How does a nanobody hold on to a site that is part helix and part loop, with charged and greasy side chains close together? That is the problem posed by this bacteriophage CI repressor helix-turn-helix domain-containing protein from Parapedobacter.

Target sequence: MQNDKGVEINQRFFYALDKLVSEGSLKSARAFCMENDYLVTNLSRLRKEPSREFPLHLLEALVKDYGVSGDWLLTGKGHIIKKSLYM

Starting nanobody: QVQLQESGGGLVQAGGSLRLSCAASGRTLSSYNFGWFRQAPGTEREFVAAIIWKSGLTYYADSVKGRFTISIDKAKNTVYLQMNSLKPEDTAVYYCAAARGYLSPGGDVYWGQGTQVTVSS

This is the structural model for those sequences.
Amino acid sequence: MQNDKGVEINQRFFYALDKLVSEGSLKSARAFCMENDYLVTNLSRLRKEPSREFPLHLLEALVKDYGVSGDWLLTGKGHIIKKSLYM
Amino acid sequence: QVQLQESGGGLVQAGGSLRLSCAASGRTLSSYNFGWFRQAPGTEREFVAAIIWKSGLTYYADSVKGRFTISIDKAKNTVYLQMNSLKPEDTAVYYCAAARGYLSPGGDVYWGQGTQVTVSS
């Protein structure tokens, strides 16, 4: 079971996922699951039960493949989408 | 391992347009971010534009925003840089770059050999 900080990260994950789908950057939550070897039903369970331990590779996928800011995802601070791929 | 080959450079007059191509080959190209950098004589290599293969999300240096467009043709494994409204200060060798994460020098970044772009006034 995740603590309150883990719950917050889980909630930011779903906020970002839903935003990406609504903007057309991601076709669907189902497509995201298929890309990451994850069952759609398991993702639905994580959404409904945010205290469940979150699979780290799904967080990485948002950051790596869809440009979600790791700082925002983990802390809630800053921009949701990376401002640059260059450092 | 990724290999990158740029093409499309040349001489163009100010105000003109040019499209650069970067043919990519290797395994799992879909897991890479791609970008264009440029370097004029006596300067450091400068970021120009980047694109995430999977999402199509793009990034631009302020100096080229609104004039340059990066895109990707996934079927051809080719990254393009459409350069419009060219200025003499765009004169440089343009390099294609690929990385699984940030396109930062000193990391695991693959580079092409470069293609010269010369903009005359």

Numbering runs sequentially along each chain, not by an antibody scheme. The binder initially meets the target's helical D65 and Y66 and its tail, K82 to M87. All structures and binding effects here are computed estimates that experiments would have to confirm. Mutations are always in the binder, and each design is built on the current lead, the best so far.

## A serine and a tyrosine

Is S55A+Y102L neutral for binding? No, it is predicted to be detrimental. In CDR2, S55 hydrogen-bonds to the target's D65 backbone and touches Y66, while Y102 in CDR3 lies against the target's K82, L85 and M87. Both replacements lose a hydroxyl, but the variant has no reliable placement to show what matters.

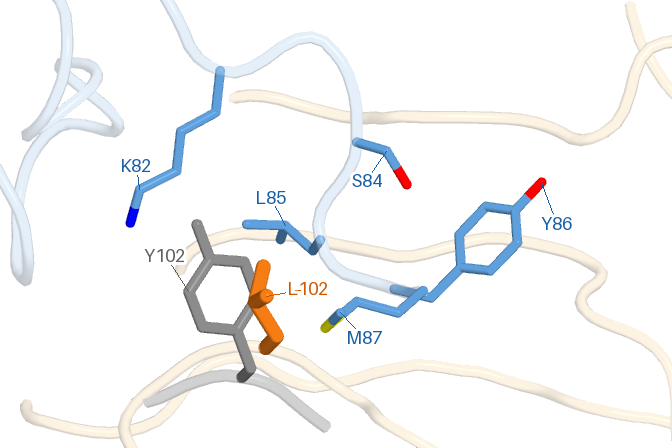
Y102L near target K82, L85 and M87, with the old side chain gray, the new one orange and target residues blue. Each close-up shows one of several predicted models, with close polar atoms joined by dashes; a bond that most other predictions lack is treated as absent in the text.

## Two glycines

Would binding suffer with A50G+L103G? Yes, and badly, the prediction says. A50 in CDR2 touches the target's L85, and L103 in CDR3 forms a backbone-to-backbone hydrogen bond with it. Glycine can still make that bond but may leave the loops too flexible. The new contacts are uncertain.

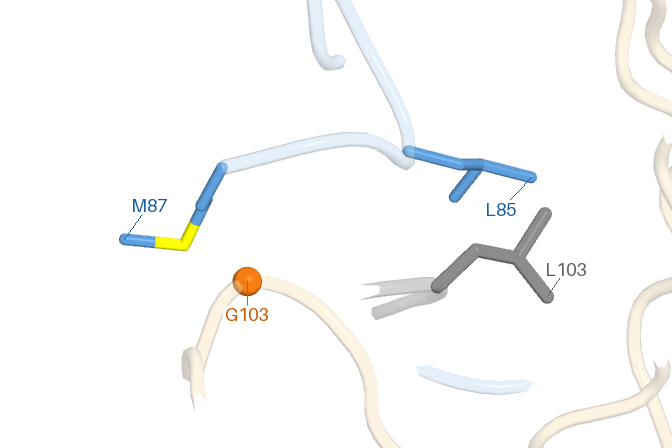
L103G, laid onto the earlier pose, near target L85 and M87.

## An isomer in CDR2

Does I52L outperform the current lead? No, they are predicted to perform alike. Leucine keeps contact with the target's L85 and trades D65 for Y66. The binder's N33 gains a hydrogen bond to the target's K64 backbone, and L103 settles against L85. These gains bring no clear benefit, so the starting design stays.

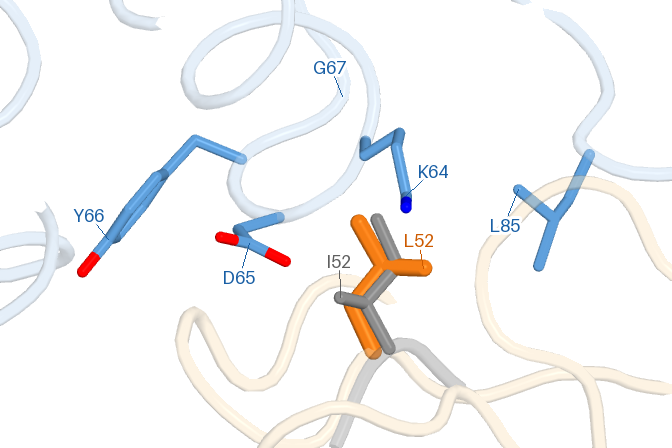
I52L among target D65, Y66 and L85.

## Changes across two loops

What verdict describes the binding effect of I52V+S55T+L103H+P105A? Decline, predicted to be steep. The first three positions contact the target's D65, Y66 and L85, while P105 in CDR3 only grazes Y86. With several changes and no dependable model, blame cannot be assigned.

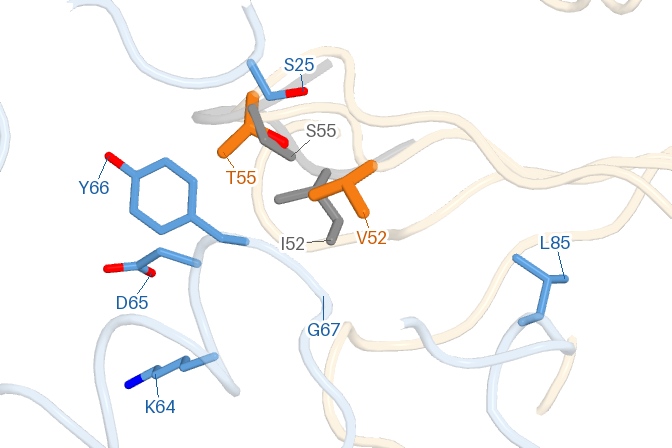
S55T and I52V near target D65, Y66 and L85.

## Bulk in CDR3

Does S104R+P105F leave binding unchanged? No, it is expected to do harm. S104 and P105 only brush the target's M87 and Y86. Larger side chains might crowd the tail, or losing proline might loosen CDR3, but the variant's position is too uncertain to tell.

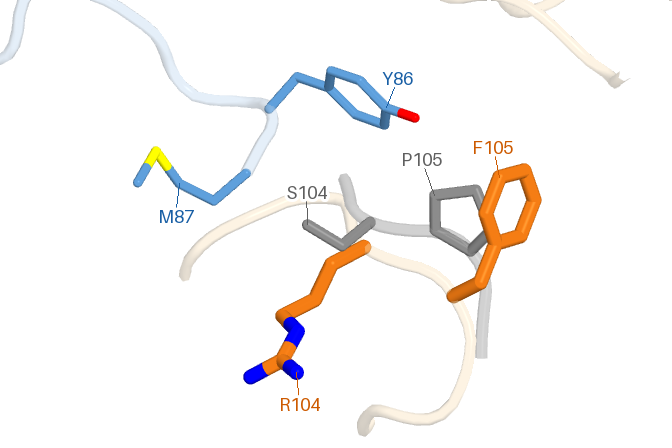
S104R and P105F beside target Y86 and M87.

## Proline and aspartate

If I52P+S55D were made, would binding suffer? Yes, severely, in the prediction. Both original residues contact the target's D65. No trustworthy pose emerges, though proline could distort CDR2 and an aspartate beside D65 could be repelled.

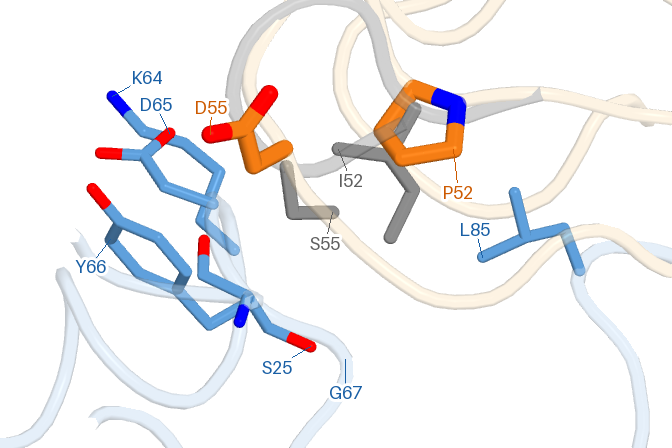
I52P and S55D, laid onto the earlier pose, near target D65 and Y66.

## Neighbors in CDR3

Does Y102A+L103M beat the current lead? No, its computed binding falls far short. Alanine removes the ring that spans the target's K82, L85 and M87, and methionine alters the residue whose backbone pairs with L85. Lost packing is plausible, but the new interface is unresolved.

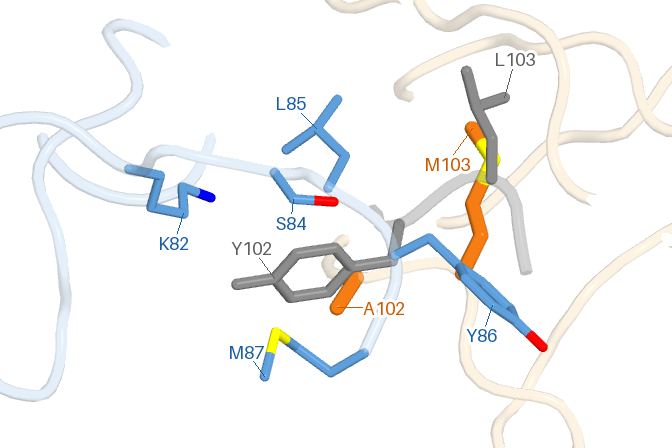
Y102A and L103M near target K82, L85 and M87.

## Along the target's tail

What does A50T+Y59F+S104A+P105H do to binding? Decline, and a large one by prediction. All four positions face the tail. Y59 in CDR2 lies along the target's K82 through L85 and hydrogen-bonds to the K82 backbone. Phenylalanine lacks the hydroxyl for that, although this poorly defined complex cannot single out a cause.

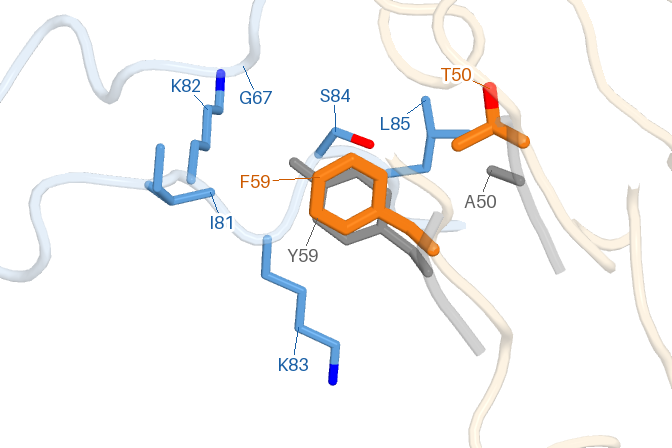
Y59F and A50T near target K82 through L85.

## Two leucines

Is I52L+Y59L a neutral change? No, it is predicted to be very detrimental, and it finds no convincing pose. Since I52L alone is harmless, suspicion falls on Y59L. Leucine probably cannot replace the tyrosine's broad face and hydrogen bond along the target's tail.

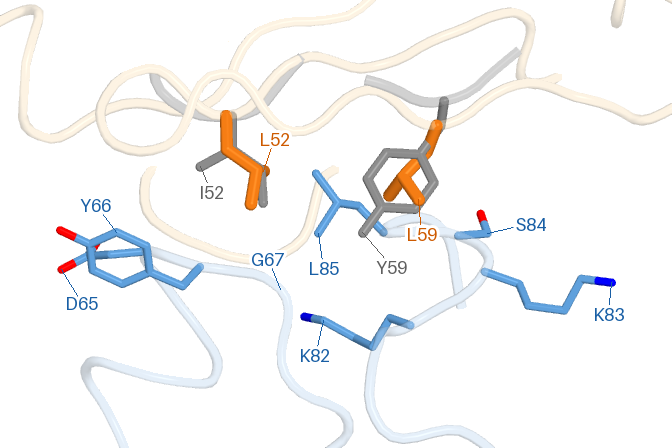
Y59L and I52L near target Y66 and K82 through L85.

## Arginine, proline and two revisits

Would I52L+S55A+L57R+S104P hurt binding? No, modelled binding improves, and this becomes the current lead.

In CDR2, L57 only skims the target's Y66, G67 and I81. R57 forms a salt bridge with E23, hydrogen-bonds to the Y66 backbone and rests against I81. Arginine suits such a spot, with a long greasy stem and a charged tip.

L52 and A55 both touch the target's Y66, and P104 grazes Y86. The binder's K54 gains a salt bridge with E35, and N33 bonds to the K64 backbone. Against that, the hydrogen bonds from positions 55 and 59 go, and N33 and A50 leave L85. R57 is an appealing explanation, but it is not tested alone.

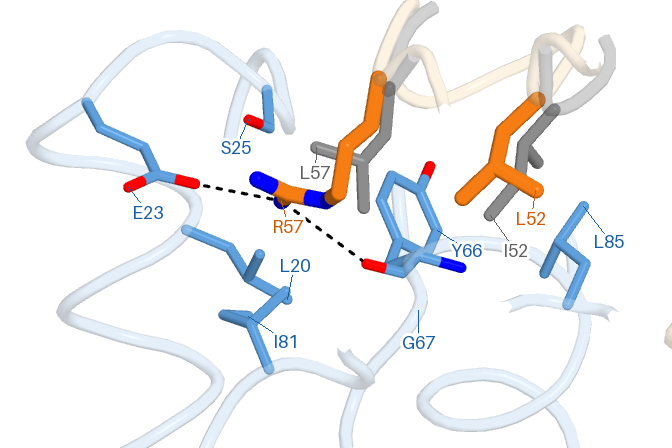
I52L and L57R near target E23, Y66, I81 and L85.

## Positions 100 and 102

Does R100N+Y102L outperform the current lead? Yes, according to the prediction, and both mutations carry forward. R100 in CDR3 sits at the edge of contact with the target's K64, a like charge. Neutral N100 hydrogen-bonds to it, plausibly replacing repulsion with attraction. L102 retains only K82 of the tyrosine's partners, and the binder's Y59 also leans on K82. Y102L appeared in a losing design earlier, so accompanying changes evidently matter.

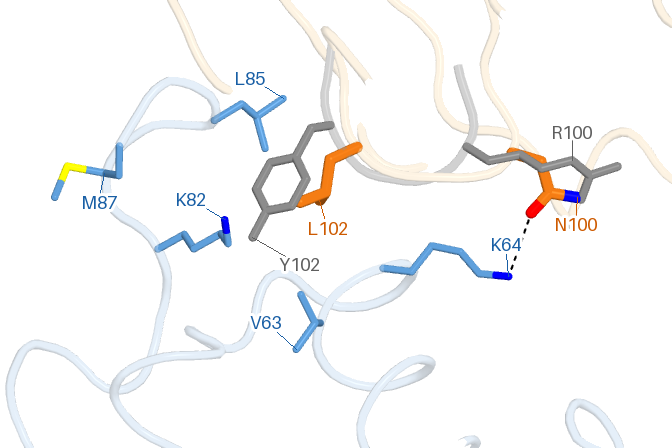
Y102L and R100N near target K64, K82, L85 and M87.

## Two original residues

What verdict sums up R57L+L102Y? Decline, with a large predicted loss of binding. L57 gives up the salt bridge to the target's E23 and the bond to the Y66 backbone. Y102 adds contact with L85, as does L52, while Y59 slips off K82. The result fits an important role for R57, though the tyrosine may share the blame.

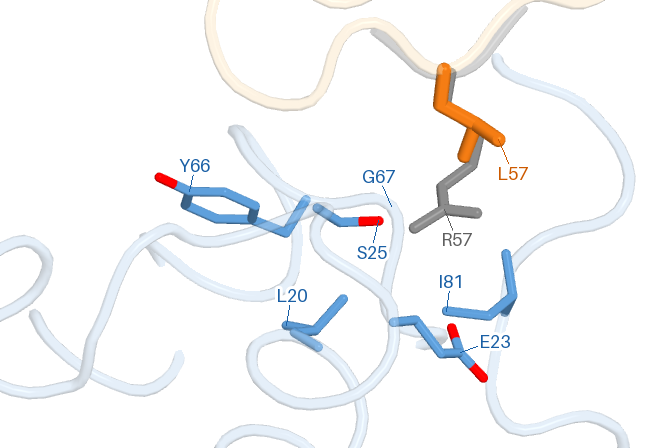
R57L near target E23, Y66 and I81.

## Threonine at 103

Is L103T neutral for binding? No, the computed effect is detrimental. In the current lead, L103 only lightly touches the target's L85. Threonine makes no lasting contact, and the binder's Y59 loses its packing with K82. A short, polar side chain seems a poorer neighbor for this greasy spot.

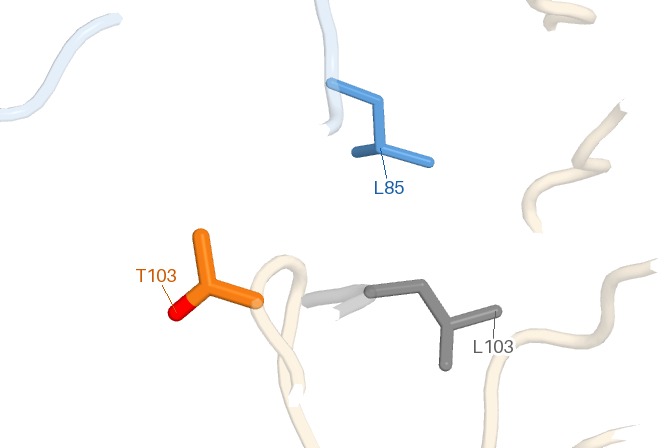
L103T beside target L85.

## Aspartate at 102

If L102D were made, would binding suffer? No, it is predicted to improve, making this the current lead. Leucine simply rests against the target's K82, whereas aspartate forms a salt bridge with it and also touches L85. Elsewhere, R57 gains a hydrogen bond to the target's S25, L52 contacts L85, and Y59 trades packing against K82 for its old backbone hydrogen bond. This single mutation suggests that pairing with the lysine's charge is worth more than covering its stem.

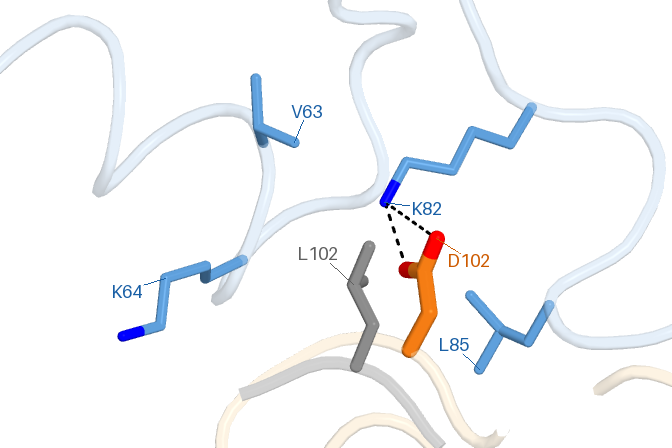
L102D near target K64, K82 and L85.

## Mostly CDR2

Does K54R+A55V+Y59I+G101A outdo the current lead? No, it is expected to bind far less well. K54 pairs with the target's D65, A55 touches Y66, Y59 lines the tail and G101 lies near K64. The variant cannot be placed with confidence. Losing Y59 again is suspicious, but any of the four could contribute.

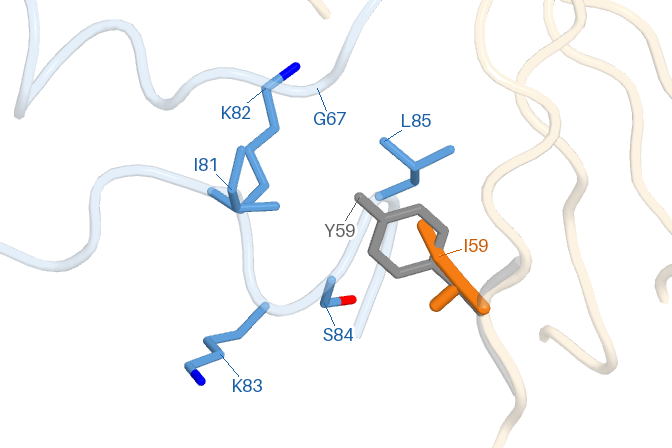
Y59I, laid onto the earlier pose, near target K82 through L85.

## Tyrosine at 105

How does P105Y affect binding? Decline, computed to be sharp. P105 now nestles against the target's Y86. Tyrosine holds no stable contact, and the binder's N100 loses its hydrogen bond to K64. That distant loss suggests proline helps shape CDR3.

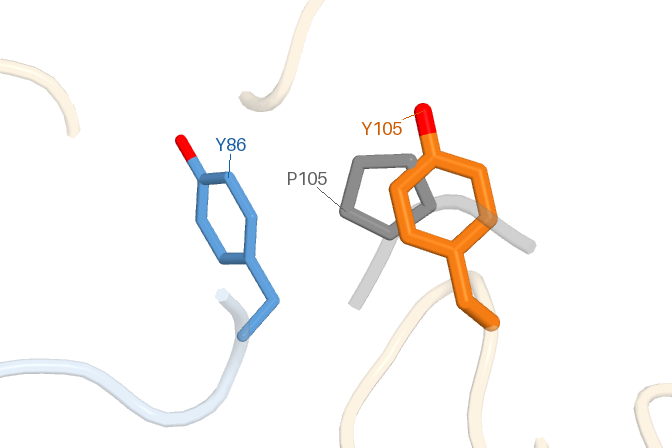
P105Y beside target Y86.

## Valine at 105

Is P105V a neutral swap? No, it is predicted to be detrimental, though less so than tyrosine. Valine also fails to hold the target's Y86, and the backbone hydrogen bond between the binder's L103 and the target's L85 disappears. Because valine is close to proline in size, the ring's constraint on the backbone probably matters.

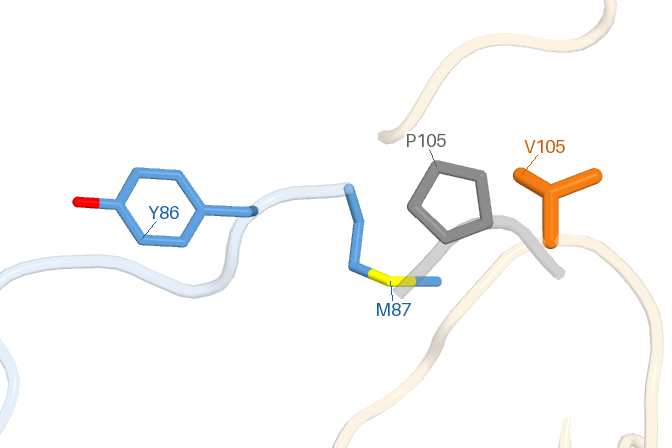
P105V near target Y86 and M87.

## Three reversions and a phenylalanine

Would binding suffer with L52I+A55S+D102Y+L103F? Yes, heavily, as modelled. I52 shifts from the target's Y66 to D65, while S55 stays against Y66. Y102 touches K82, L85 and M87 but forfeits the salt bridge. F103 keeps the backbone bond and joins N33 and A50 against L85, while N33 loses its bond to K64. The extra packing apparently cannot offset the lost polar pairings, although no mutation is isolated.

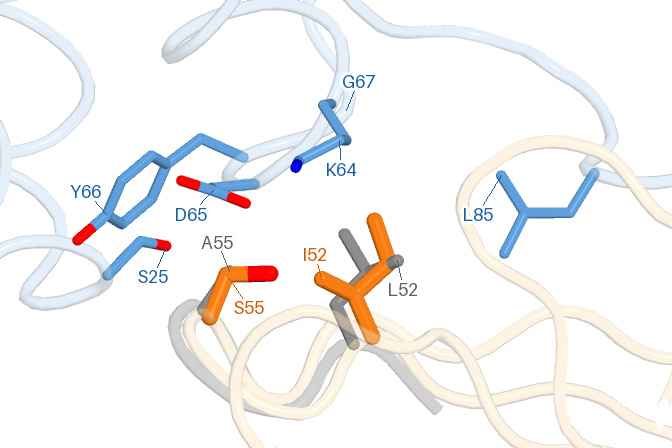
L52I and A55S near target D65, Y66 and L85.

## What this target wants

The best design overall carries I52L+S55A+L57R+R100N+Y102D+S104P. It is predicted to bind far better than the start, with a confidently modelled interface.

Final nanobody: QVQLQESGGGLVQAGGSLRLSCAASGRTLSSYNFGWFRQAPGTEREFVAAILWKAGRTYYADSVKGRFTISIDKAKNTVYLQMNSLKPEDTAVYYCAAANGDLPPGGDVYWGQGTQVTVSS

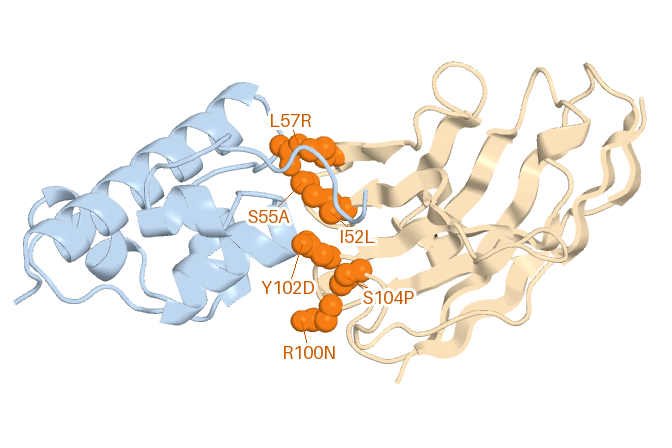
The final complex, target pale blue and binder pale orange, with side chains that differ from the start as orange spheres.

The predictions favor matched charges around a greasy center. The clearest case is aspartate at binder position 102, facing the target's K82. Arginine at 57 reaches E23, S25 and the Y66 backbone, lysine at 54 pairs with D65, and neutral asparagine at 100 bonds to K64, though none of these three is tested alone.

The center is the target's Y66, L85 and Y86. The predictions favor keeping tyrosine at binder position 59 along the tail, leucine at 103 with its backbone bonded to L85, and proline at 105 beside the framework's F47 on Y86. Position 52 accepts leucine or isoleucine, and small alanine serves at 55.

They argue against replacing Y59 or P105, putting threonine at 103, or giving up salt bridges in exchange for more hydrophobic contact.